# Reading an antibody interface with MecI, change by change

The target is the methicillin resistance regulatory protein MecI, from Bacteroidota.

Target sequence: MYLCAINISCMEKLTAKEEEVLGLFWKKGPLYVREIVELYEDPKPHFNTISTIVRALEEKGYVGHTPKGKSYQYYAIVAEEDMGKKSLSSIVGRYFKNSYLRVVSSLVEDGNIPVEDLRKLLDEVEKSHNNKTD

Starting antibody Fv, numbered sequentially along VH and along VL: VH: QITLKESGPTLVKPTQTLTLTCSFSGFSLETDEVDVGWIRQPPGKALEWLALIMFWGTKLHTTSLKTRLTISKDTSKNQVVLTMTNMDPVDTATYYCARDPQEGREDSIVFDIWGQGTTVTVSS VL: ELVLTQPPSVSAAPGQKVTISCSGSSSDFAQLDVSWYQQLPGTAPKLLIYDNDERASGIPDRFSGSKSGTSATLGITGLQTGDEADYYCGTTDGTGTAVVFGGGTELTVL

The two are predicted to dock like this:
């Protein structure tokens, strides 16, 4: 069986519901299952439905918990920023032959990134490198 | 000995806001892991759960009254407060506070000790 | 919207046994735990039974609870005139965010 290097790009994929619930932890911080249920509009999901989703997130390594009496307070282990990088890396691999430059080129060609803004970004990066040297 | 006691006005006019306080002795909201709920009972009618505040701060409200109810606690005073806006004569009832000791299942709420109740009449 | 249904009243003679039923309107009720409360005339409710069949502290064993499917039952044996009261079943609904009481049952001891 596959043995992946321990990083987020090798972690098991989430369902849409799992991603939705994980996002609540990023927005609200640590949560009890009951609090997650309360965040939904009526009709609210059943407690066990949310509990199952949270336990799946924990089994997949996205969420941990702290015991609090008879309850567990859950929290995100994986940061939102790292999930963004994983998603981008997946898209780059599937559609851009693992080339981030191909992504940038595509965005420029489509008009989503003006060439002038790209020049400004390059100038800022070059200034940052020059300021760090000696 | 654990006791709960409700306090507040006994007469409220329609449209006014009701504020009830539950005071405790024999346990501490700061250190004892308990929830506190409010239940009302109109004269000759059944019990109706209103709201609950959990030890770690989670607040629950009955759906039909959620826009009218606010529950909060002050652990330094060992008190829980219920506020209910826009009172109407149908809200005439005895109001109880009660303790949930957080024993048993995580998704279970059980009221093991109740206050004596305070009767609130809503009349013009 | 879970509703708990109880008979409005029951009666029996001193020394007899009575049962009070509590039926849930939703199949989810089968997986929920029931509590029972006694309300003597002019007093606050008192917890009798929790977790379907566990007696609260100080409750004599002539009070018992059971649950099968969507129906829960409070049993009282050796009825006494002091048992004359209203009895409520209660539960936490399937979301874990609402408490629901039954309509109550008036017990008369003849």
């Amino acid at each position: 069986m596959y043995l992946c290097a321990i990083n987020i790009s090798c972690m098991e994929k989430l369902t849409a519901k799992e991603e939705e619930v994980l996002g609540l932890f990023w927005k609200k911080g640590p949560l009890y299952v009951r609090e997650i249920v309360e965040l939904y509009e009526d009709p609210k999901p059943h407690f066990n439905t949310i509990s199952t989703i949270v336990r799946a997130l924990e089994e997949k390594g996205y969420v941990g918990h702290t015991p609090k009496g008879k309850s567990y307070q859950y929290y995100a282990i994986v940061a939102e920023e790292d999930m963004g990088k994983k998603s981008l890396s997946s898209i780059v691999g599937r559609y851009f032959k693992n080339s981030y430059l191909r992504v940038v080129s595509s965005l420029v060609e489509d008009g989503n990134i003006p060439v002038e803004d790209l020049r400004k970004l390059l100038d800022e990066v070059e200034k940052s490198h020059n300021n760090k040297t000696d | 000995q654990i006791t709960l006691k409700e306090s507040g006005p006994t007469l409220v006019k329609p449209t006014q806001t009701l504020t009830l306080t539950c005071s405790f002795s024999g346990f501490s909201l700061e250190t004892d892991e308990v929830d506190v709920g409010w239940i009302r009972q109109p004269p000759g009618k059944a019990l109706e759960w209103l709201a609950l505040i959990m030890f770690w701060g989670t607040k629950l409200h009955t759906t039909s009254l959620k826009t009218r109810l606010t529950i909060s606690k002050d652990t330094s005073k060992n008190q829980v407060v219920l506020t209910m806006t826009n009172m109407d004569p149908v809200d005439t009832a005895t109001y109880y506070c009660a303790r949930d000791p957080q024993e048993g299942r995580e998704d279970s709420i059980v009221f093991d000790i109740w206050g004596q109740g305070t009767t609130v009449t809503v009349s013009s | 919207e879970l509703v708990l249904t109880q008979p409005p009243s029951v009666s029996a003679a001193p020394g007899q046994k009575v049962t009070i039923s509590c039926s849930g309107s939703s199949s989810d009720f089968a997986q929920l735990d029931v509590s029972w409360y006694q309300q003597l005339p002019g007093t606050a409710p008192k917890l009798l039974i929790y977790d379907n069949d566990e007696r609260a502290s100080g409750i004599p064993d002539r009070f018992s609870g059971s649950k099968s499917g969507t129906s829960a039952t409070l049993g009282i044996t050796g009825l006494q005139t002091g048992d004359e009261a209203d009895y409520y079943c209660g539960t936490t609904d399937g979301t874990g965010t609402a408490v629901v009481f039954g309509g109550g049952t008036e017990l008369t001891v003849l």

All structures and binding effects here are model predictions, not experimental findings.

## Step 1: VH Asp107Glu/VL Thr95Ala

VH Asp107 rests against target Phe47 and hydrogen-bonds through its backbone to target Arg34, while VL Thr95 touches target Lys44. How does lengthening the first and trimming the second affect binding?

Negatively, the prediction says, so the starting design remains the incumbent, or best so far. The variant has no reliable pose to show which change is responsible.

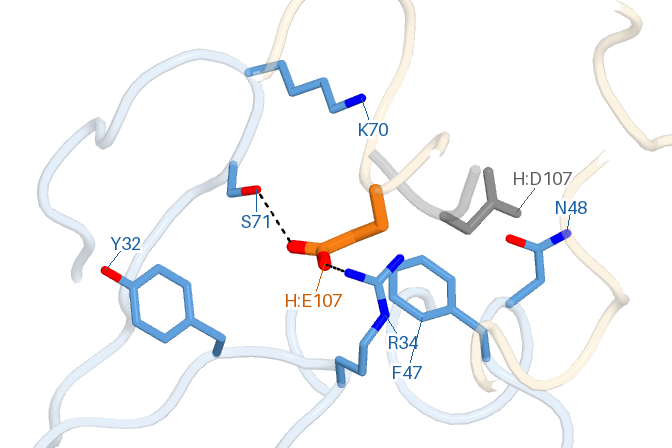
VH Asp107Glu near target Arg34 and Phe47, with the old side chain gray, the new one orange and target residues blue. In every panel, a dashed line is a polar contact in that particular model; the text goes by what most predictions agree on, which may be fewer bonds.

## Step 2: VH Glu106Arg/VL Gly94Arg

VH Glu106 contacts target Phe47 and Ser71, and its backbone bonds to target Arg34. VL Gly94 shares a backbone hydrogen bond with the same Phe47. Is a variant with arginine at both positions worse than the incumbent?

Yes, it is predicted to be worse, and is dropped. No dependable pose emerges, but two long, positive side chains may be unwelcome near target Arg34.

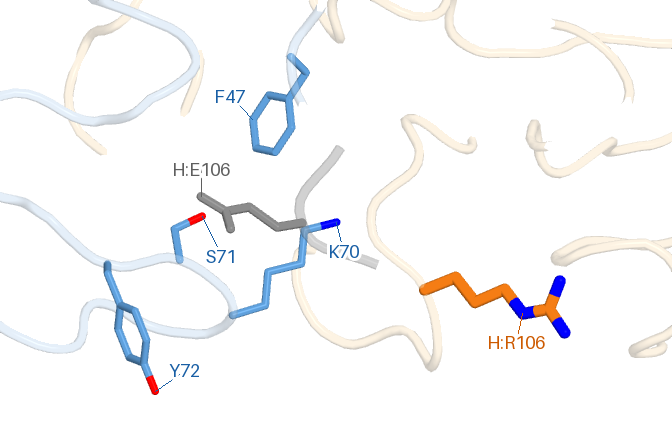
VH Glu106Arg laid onto the earlier design's pose, beside target Phe47, Lys70, Ser71 and Tyr72.

## Step 3: VH Gln102Glu/VH Arg105Ser

Both original residues meet target Lys70, VH Gln102 by packing and VH Arg105 through a backbone hydrogen bond. Is binding lower or higher after these changes?

Higher, as modelled, and this variant becomes the incumbent. VH Glu102 bonds backbone to backbone with target Lys70, which VH Ser105 only grazes. VH Asp100 gains a salt bridge to that lysine, and VH Glu33 reaches target Lys68 and Gly69, though some packing on target Glu35 and Val37 is lost. A more negative CDR-H3 loop plausibly suits this lysine-rich patch, but neither change can take sole credit.

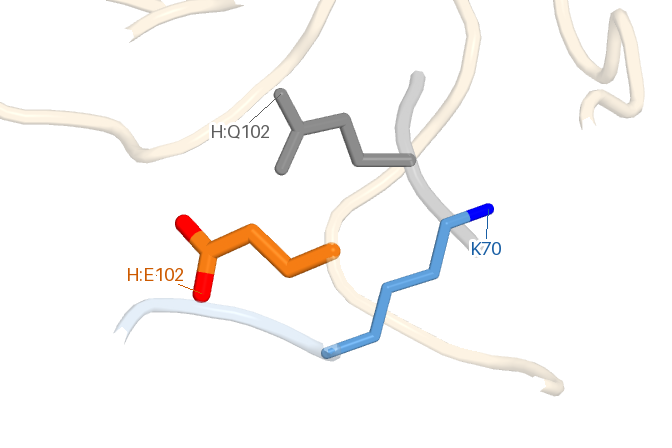
VH Gln102Glu beside target Lys70.

## Step 4: VH Trp56Met/VH Glu106Ser

VH Trp56 lies against target Tyr32, Glu35 and Ser71. VH Glu106 touches target Phe47, Lys70 and Ser71, with hydrogen bonds to target Arg34 and the Tyr72 backbone. What is the expected affinity change?

A large predicted decrease, so the incumbent stays. The pose is uncertain, though serine is probably too short to span glutamate's contacts, and methionine may add its own cost.

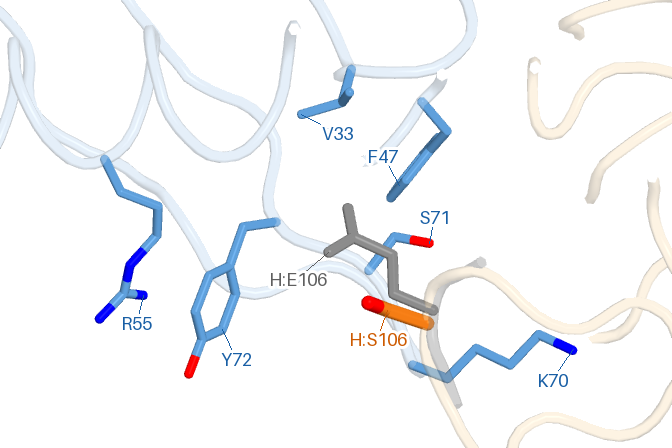
VH Glu106Ser among target Phe47, Lys70, Ser71 and Tyr72.

## Step 5: VH Trp56Thr/VH Ser108Tyr

VH Trp56 still covers target Tyr32, Glu35 and Ser71, and the VH Ser108 backbone bonds to target Lys70. Does this pair of changes undermine what the incumbent does well?

No, it is predicted to build on it, and both are carried forward. VH Thr56 keeps the packing on target Tyr32 and Glu35 and adds a hydrogen bond to the latter, while VH Tyr108 merely brushes target Arg34. VH Glu33 trades target Gly69 for a salt bridge to target Lys68, which VH Phe55 leaves. VH Met54 and VH Thr58 settle against target Glu35. A small hydroxyl-bearing residue seems to suit that acid, although the tyrosine may contribute.

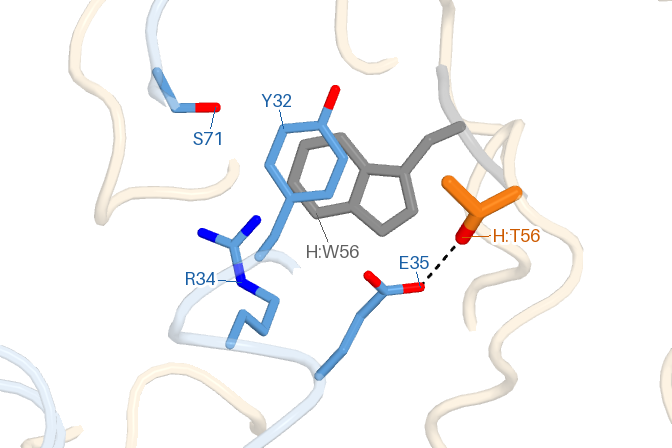
VH Trp56Thr with target Tyr32, Arg34, Glu35 and Ser71.

## Step 6: VH Tyr108Phe/VL Thr95Ile

VH Tyr108 hardly reaches target Arg34, and VL Thr95 sits against target Lys44. Each change removes a hydroxyl. How would you describe the impact on binding?

Strongly negative, by prediction, and neither is kept. With no trustworthy pose, one can only suggest that isoleucine is too bulky or greasy beside the lysine.

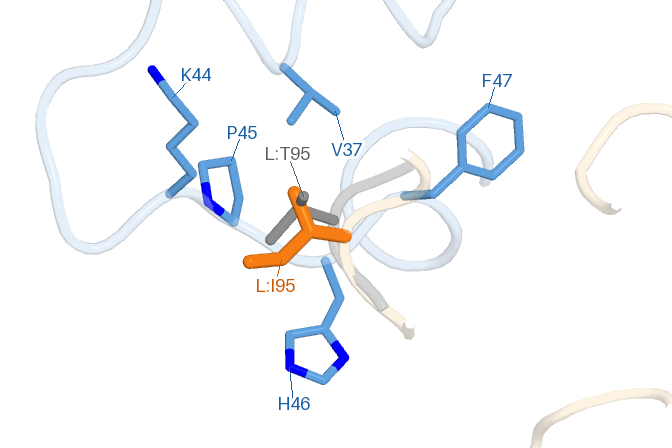
VL Thr95Ile near target Lys44, Pro45 and His46.

## Step 7: VH Glu103Leu

VH Glu103, in CDR-H3, has no consistent contact with the target. Does the leucine variant bind worse than the incumbent?

No, it is predicted to bind better, and it takes over. VH Leu103 hydrogen-bonds to target Lys70 through its backbone. Since the side chain does not make that bond, leucine probably helps by favoring a loop shape that presents the backbone to the lysine.

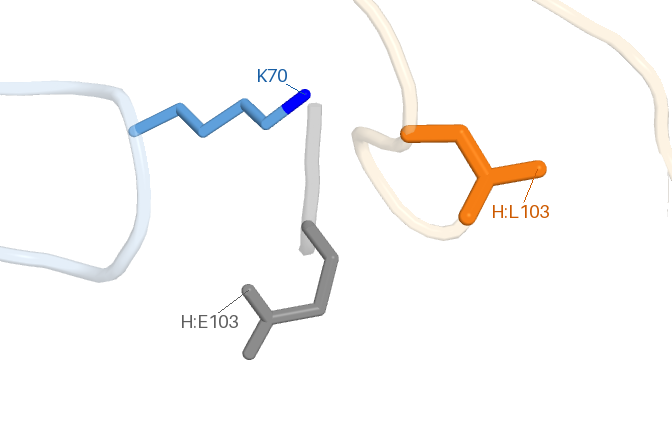
VH Glu103Leu beside target Lys70.

## Step 8: VH Thr56Trp

VH Thr56 touches target Tyr32 and Glu35 and hydrogen-bonds to the glutamate. Is binding lower or higher with tryptophan restored?

Far lower, as computed, so threonine stays. This lone change shows that threonine is preferred in the current background. The variant cannot be placed confidently, but the lost hydroxyl and added bulk are both plausible causes.

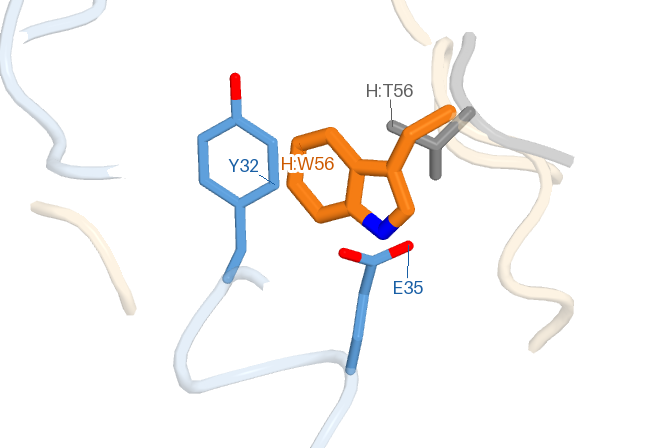
VH Thr56Trp laid onto the earlier design's pose, with target Tyr32 and Glu35.

## Step 9: VH Asp107Met/VL Thr97Phe

VH Asp107 leans on target Phe47, and VL Thr97 on target Val37 and Glu38. What affinity change is expected from two larger hydrophobic residues?

A large predicted decrease, and the incumbent holds. VH Met107 keeps target Phe47 and adds a backbone bond to target Arg34, while VL Phe97 spreads across target Arg34, Val37, Glu38 and Lys44. These richer contacts do not explain the result. Shifts elsewhere might: VH Glu33 loses its salt bridge to target Lys68, VH Met54 leaves target Glu35, and VH Phe55 leaves target Tyr32, though each finds another partner.

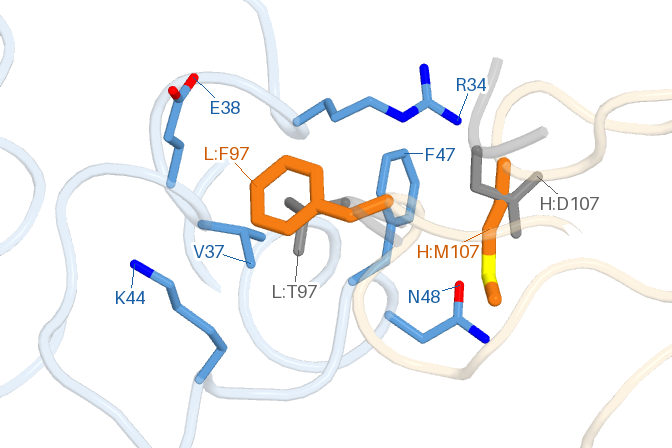
VL Thr97Phe/VH Asp107Met with target Arg34, Val37, Glu38, Lys44 and Phe47.

## Step 10: VH Leu60Arg

VH Leu60, in CDR-H2, rests on Glu38 in a target helix. What impact does arginine have on binding?

A strongly negative one is predicted, so leucine remains. A salt bridge looks possible on paper, but no credible pose supports one. Arginine may sacrifice compact packing or be repelled by nearby target Arg34.

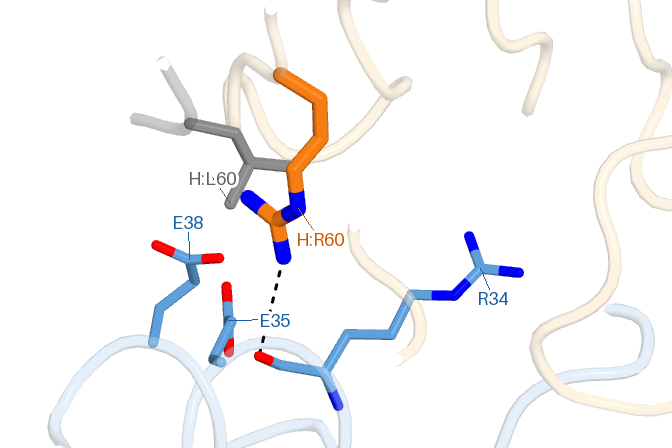
VH Leu60Arg near target Arg34, Glu35 and Glu38.

## Step 11: VH Thr58Leu/VL Thr95Asn

VH Thr58 hydrogen-bonds to target Glu35 and touches both it and target Glu38. VL Thr95 contacts target Lys44. Is this variant a worse binder than the incumbent?

Yes, far worse in the prediction, and it is set aside. Its pose is unresolved, but leucine cannot offer the glutamate a hydroxyl, which may account for part of the loss.

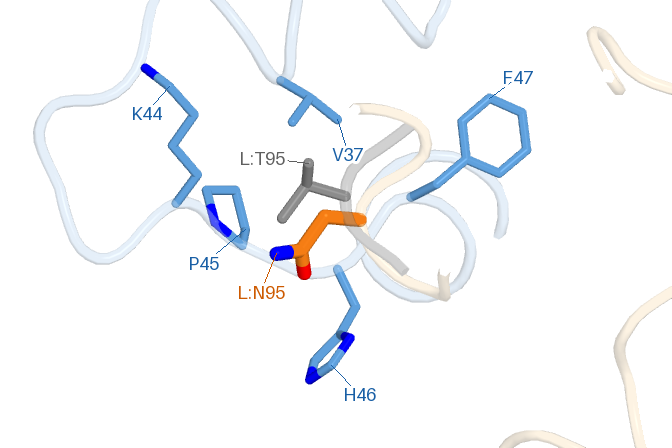
VL Thr95Asn near target Lys44, Pro45 and His46.

## Step 12: VH Thr58His/VH Glu106Gln

VH Thr58 again meets target Glu35 and Glu38, while VH Glu106 engages target Arg34, Phe47 and Ser71. Does binding end up lower or higher?

Much lower, as modelled, leaving the incumbent in place. There is no firm pose to inspect. Histidine may crowd the target helix, and glutamine gives up a negative charge in positive surroundings.

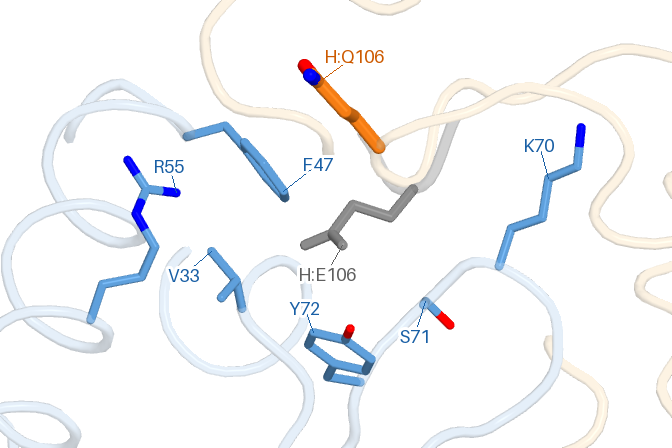
VH Glu106Gln among target Phe47, Arg55, Lys70 and Ser71.

## Step 13: VH Tyr108Phe/VL Asp28Thr

VH Tyr108 skims target Arg34, and VL Asp28 both touches and hydrogen-bonds to target His46. What is the expected change in affinity?

None to speak of is predicted, so the incumbent is retained. VH Phe108 remains marginal, and VL Thr28 makes no lasting target contact, suggesting that the histidine bond is dispensable. The result also points to VL Thr95Ile as the likelier problem in step 6, although the backgrounds differ.

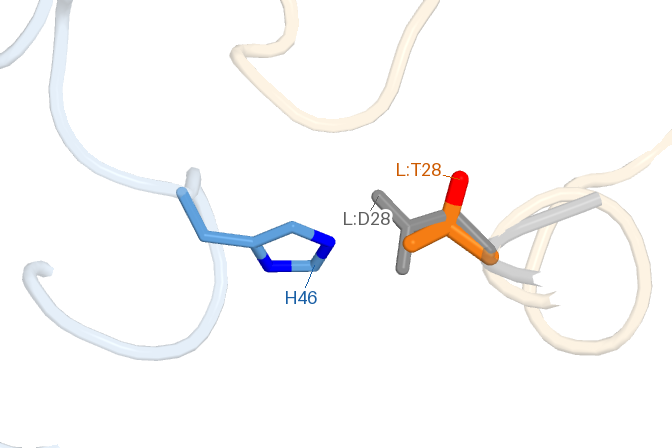
VL Asp28Thr beside target His46.

## Step 14: VH Met54Leu

VH Met54 nestles against target Tyr32 and Glu35. Does leucine undermine what the incumbent does well?

Yes, severely, according to the prediction, and methionine stays. VH Leu54 still touches target Glu35 but exchanges target Tyr32 for Arg34. A branched side chain may be unable to reach the aromatic ring as flexible methionine does.

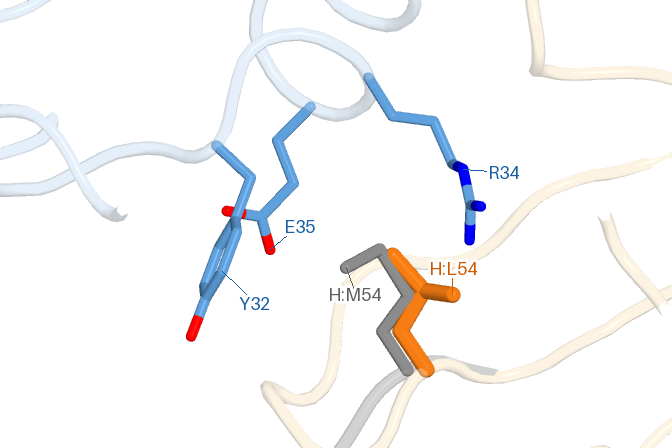
VH Met54Leu with target Tyr32, Arg34 and Glu35.

## Step 15: VH Met54Leu/VL Thr95Pro

VH Met54 contacts target Tyr32 and Glu35, and VL Thr95 contacts target Lys44. How would you describe the effect of changing both?

Strongly negative for predicted binding, and the pair is rejected. No convincing pose results. The leucine is costly even alone, so any extra harm from proline constraining CDR-L3 cannot be separated out.

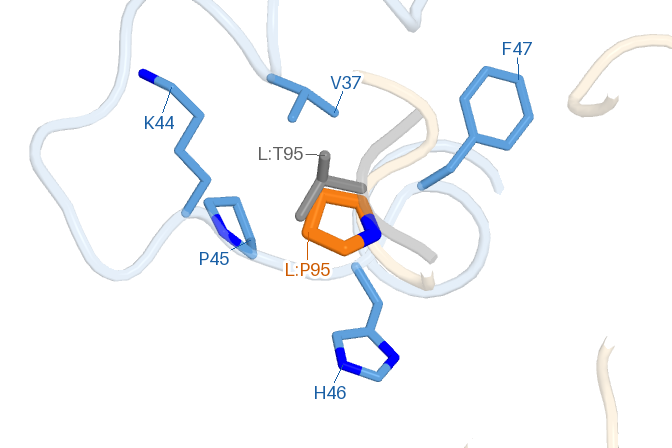
VL Thr95Pro near target Lys44, Pro45 and His46.

## What MecI wants from a binder

The best design is the one from step 7, carrying VH Gln102Glu/Arg105Ser/Trp56Thr/Ser108Tyr/Glu103Leu and an unchanged VL. It is predicted to bind far better than the start, with moderate confidence in the modelled interface.

Final design: VH: QITLKESGPTLVKPTQTLTLTCSFSGFSLETDEVDVGWIRQPPGKALEWLALIMFTGTKLHTTSLKTRLTISKDTSKNQVVLTMTNMDPVDTATYYCARDPELGSEDYIVFDIWGQGTTVTVSS VL: ELVLTQPPSVSAAPGQKVTISCSGSSSDFAQLDVSWYQQLPGTAPKLLIYDNDERASGIPDRFSGSKSGTSATLGITGLQTGDEADYYCGTTDGTGTAVVFGGGTELTVL

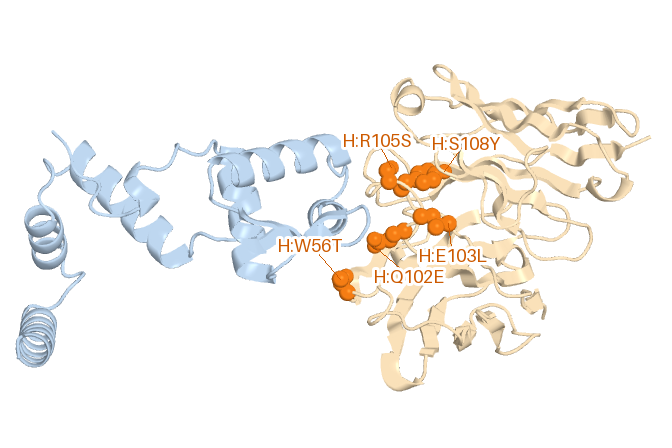
The final complex, with the target pale blue, the binder pale orange and side chains that differ from the start as orange spheres.

Against target Tyr32, Glu35 and Glu38, the predictions favor a closely fitted CDR-H2: flexible VH Met54, small hydrogen-bonding VH Thr56 and VH Thr58, and hydrophobic VH Leu60. At target Lys68 and Lys70, they favor an acidic partner in VH Glu33 and a backbone bond from VH Leu103.

Around target Arg34 and Phe47, they favor keeping acidic VH Glu106 and VH Asp107, along with the backbone bonds of VL Gly94 and VL Gly96. Small, polar VL Thr95 and VL Thr97 cover target Lys44, Val37 and Glu38. Where these positions are changed it is always in pairs, so their individual needs are less certain.

The predictions argue against tryptophan at VH 56, arginine at VH 60 and leucine at VH 54, and against adding hydrophobic bulk simply to touch more of the target.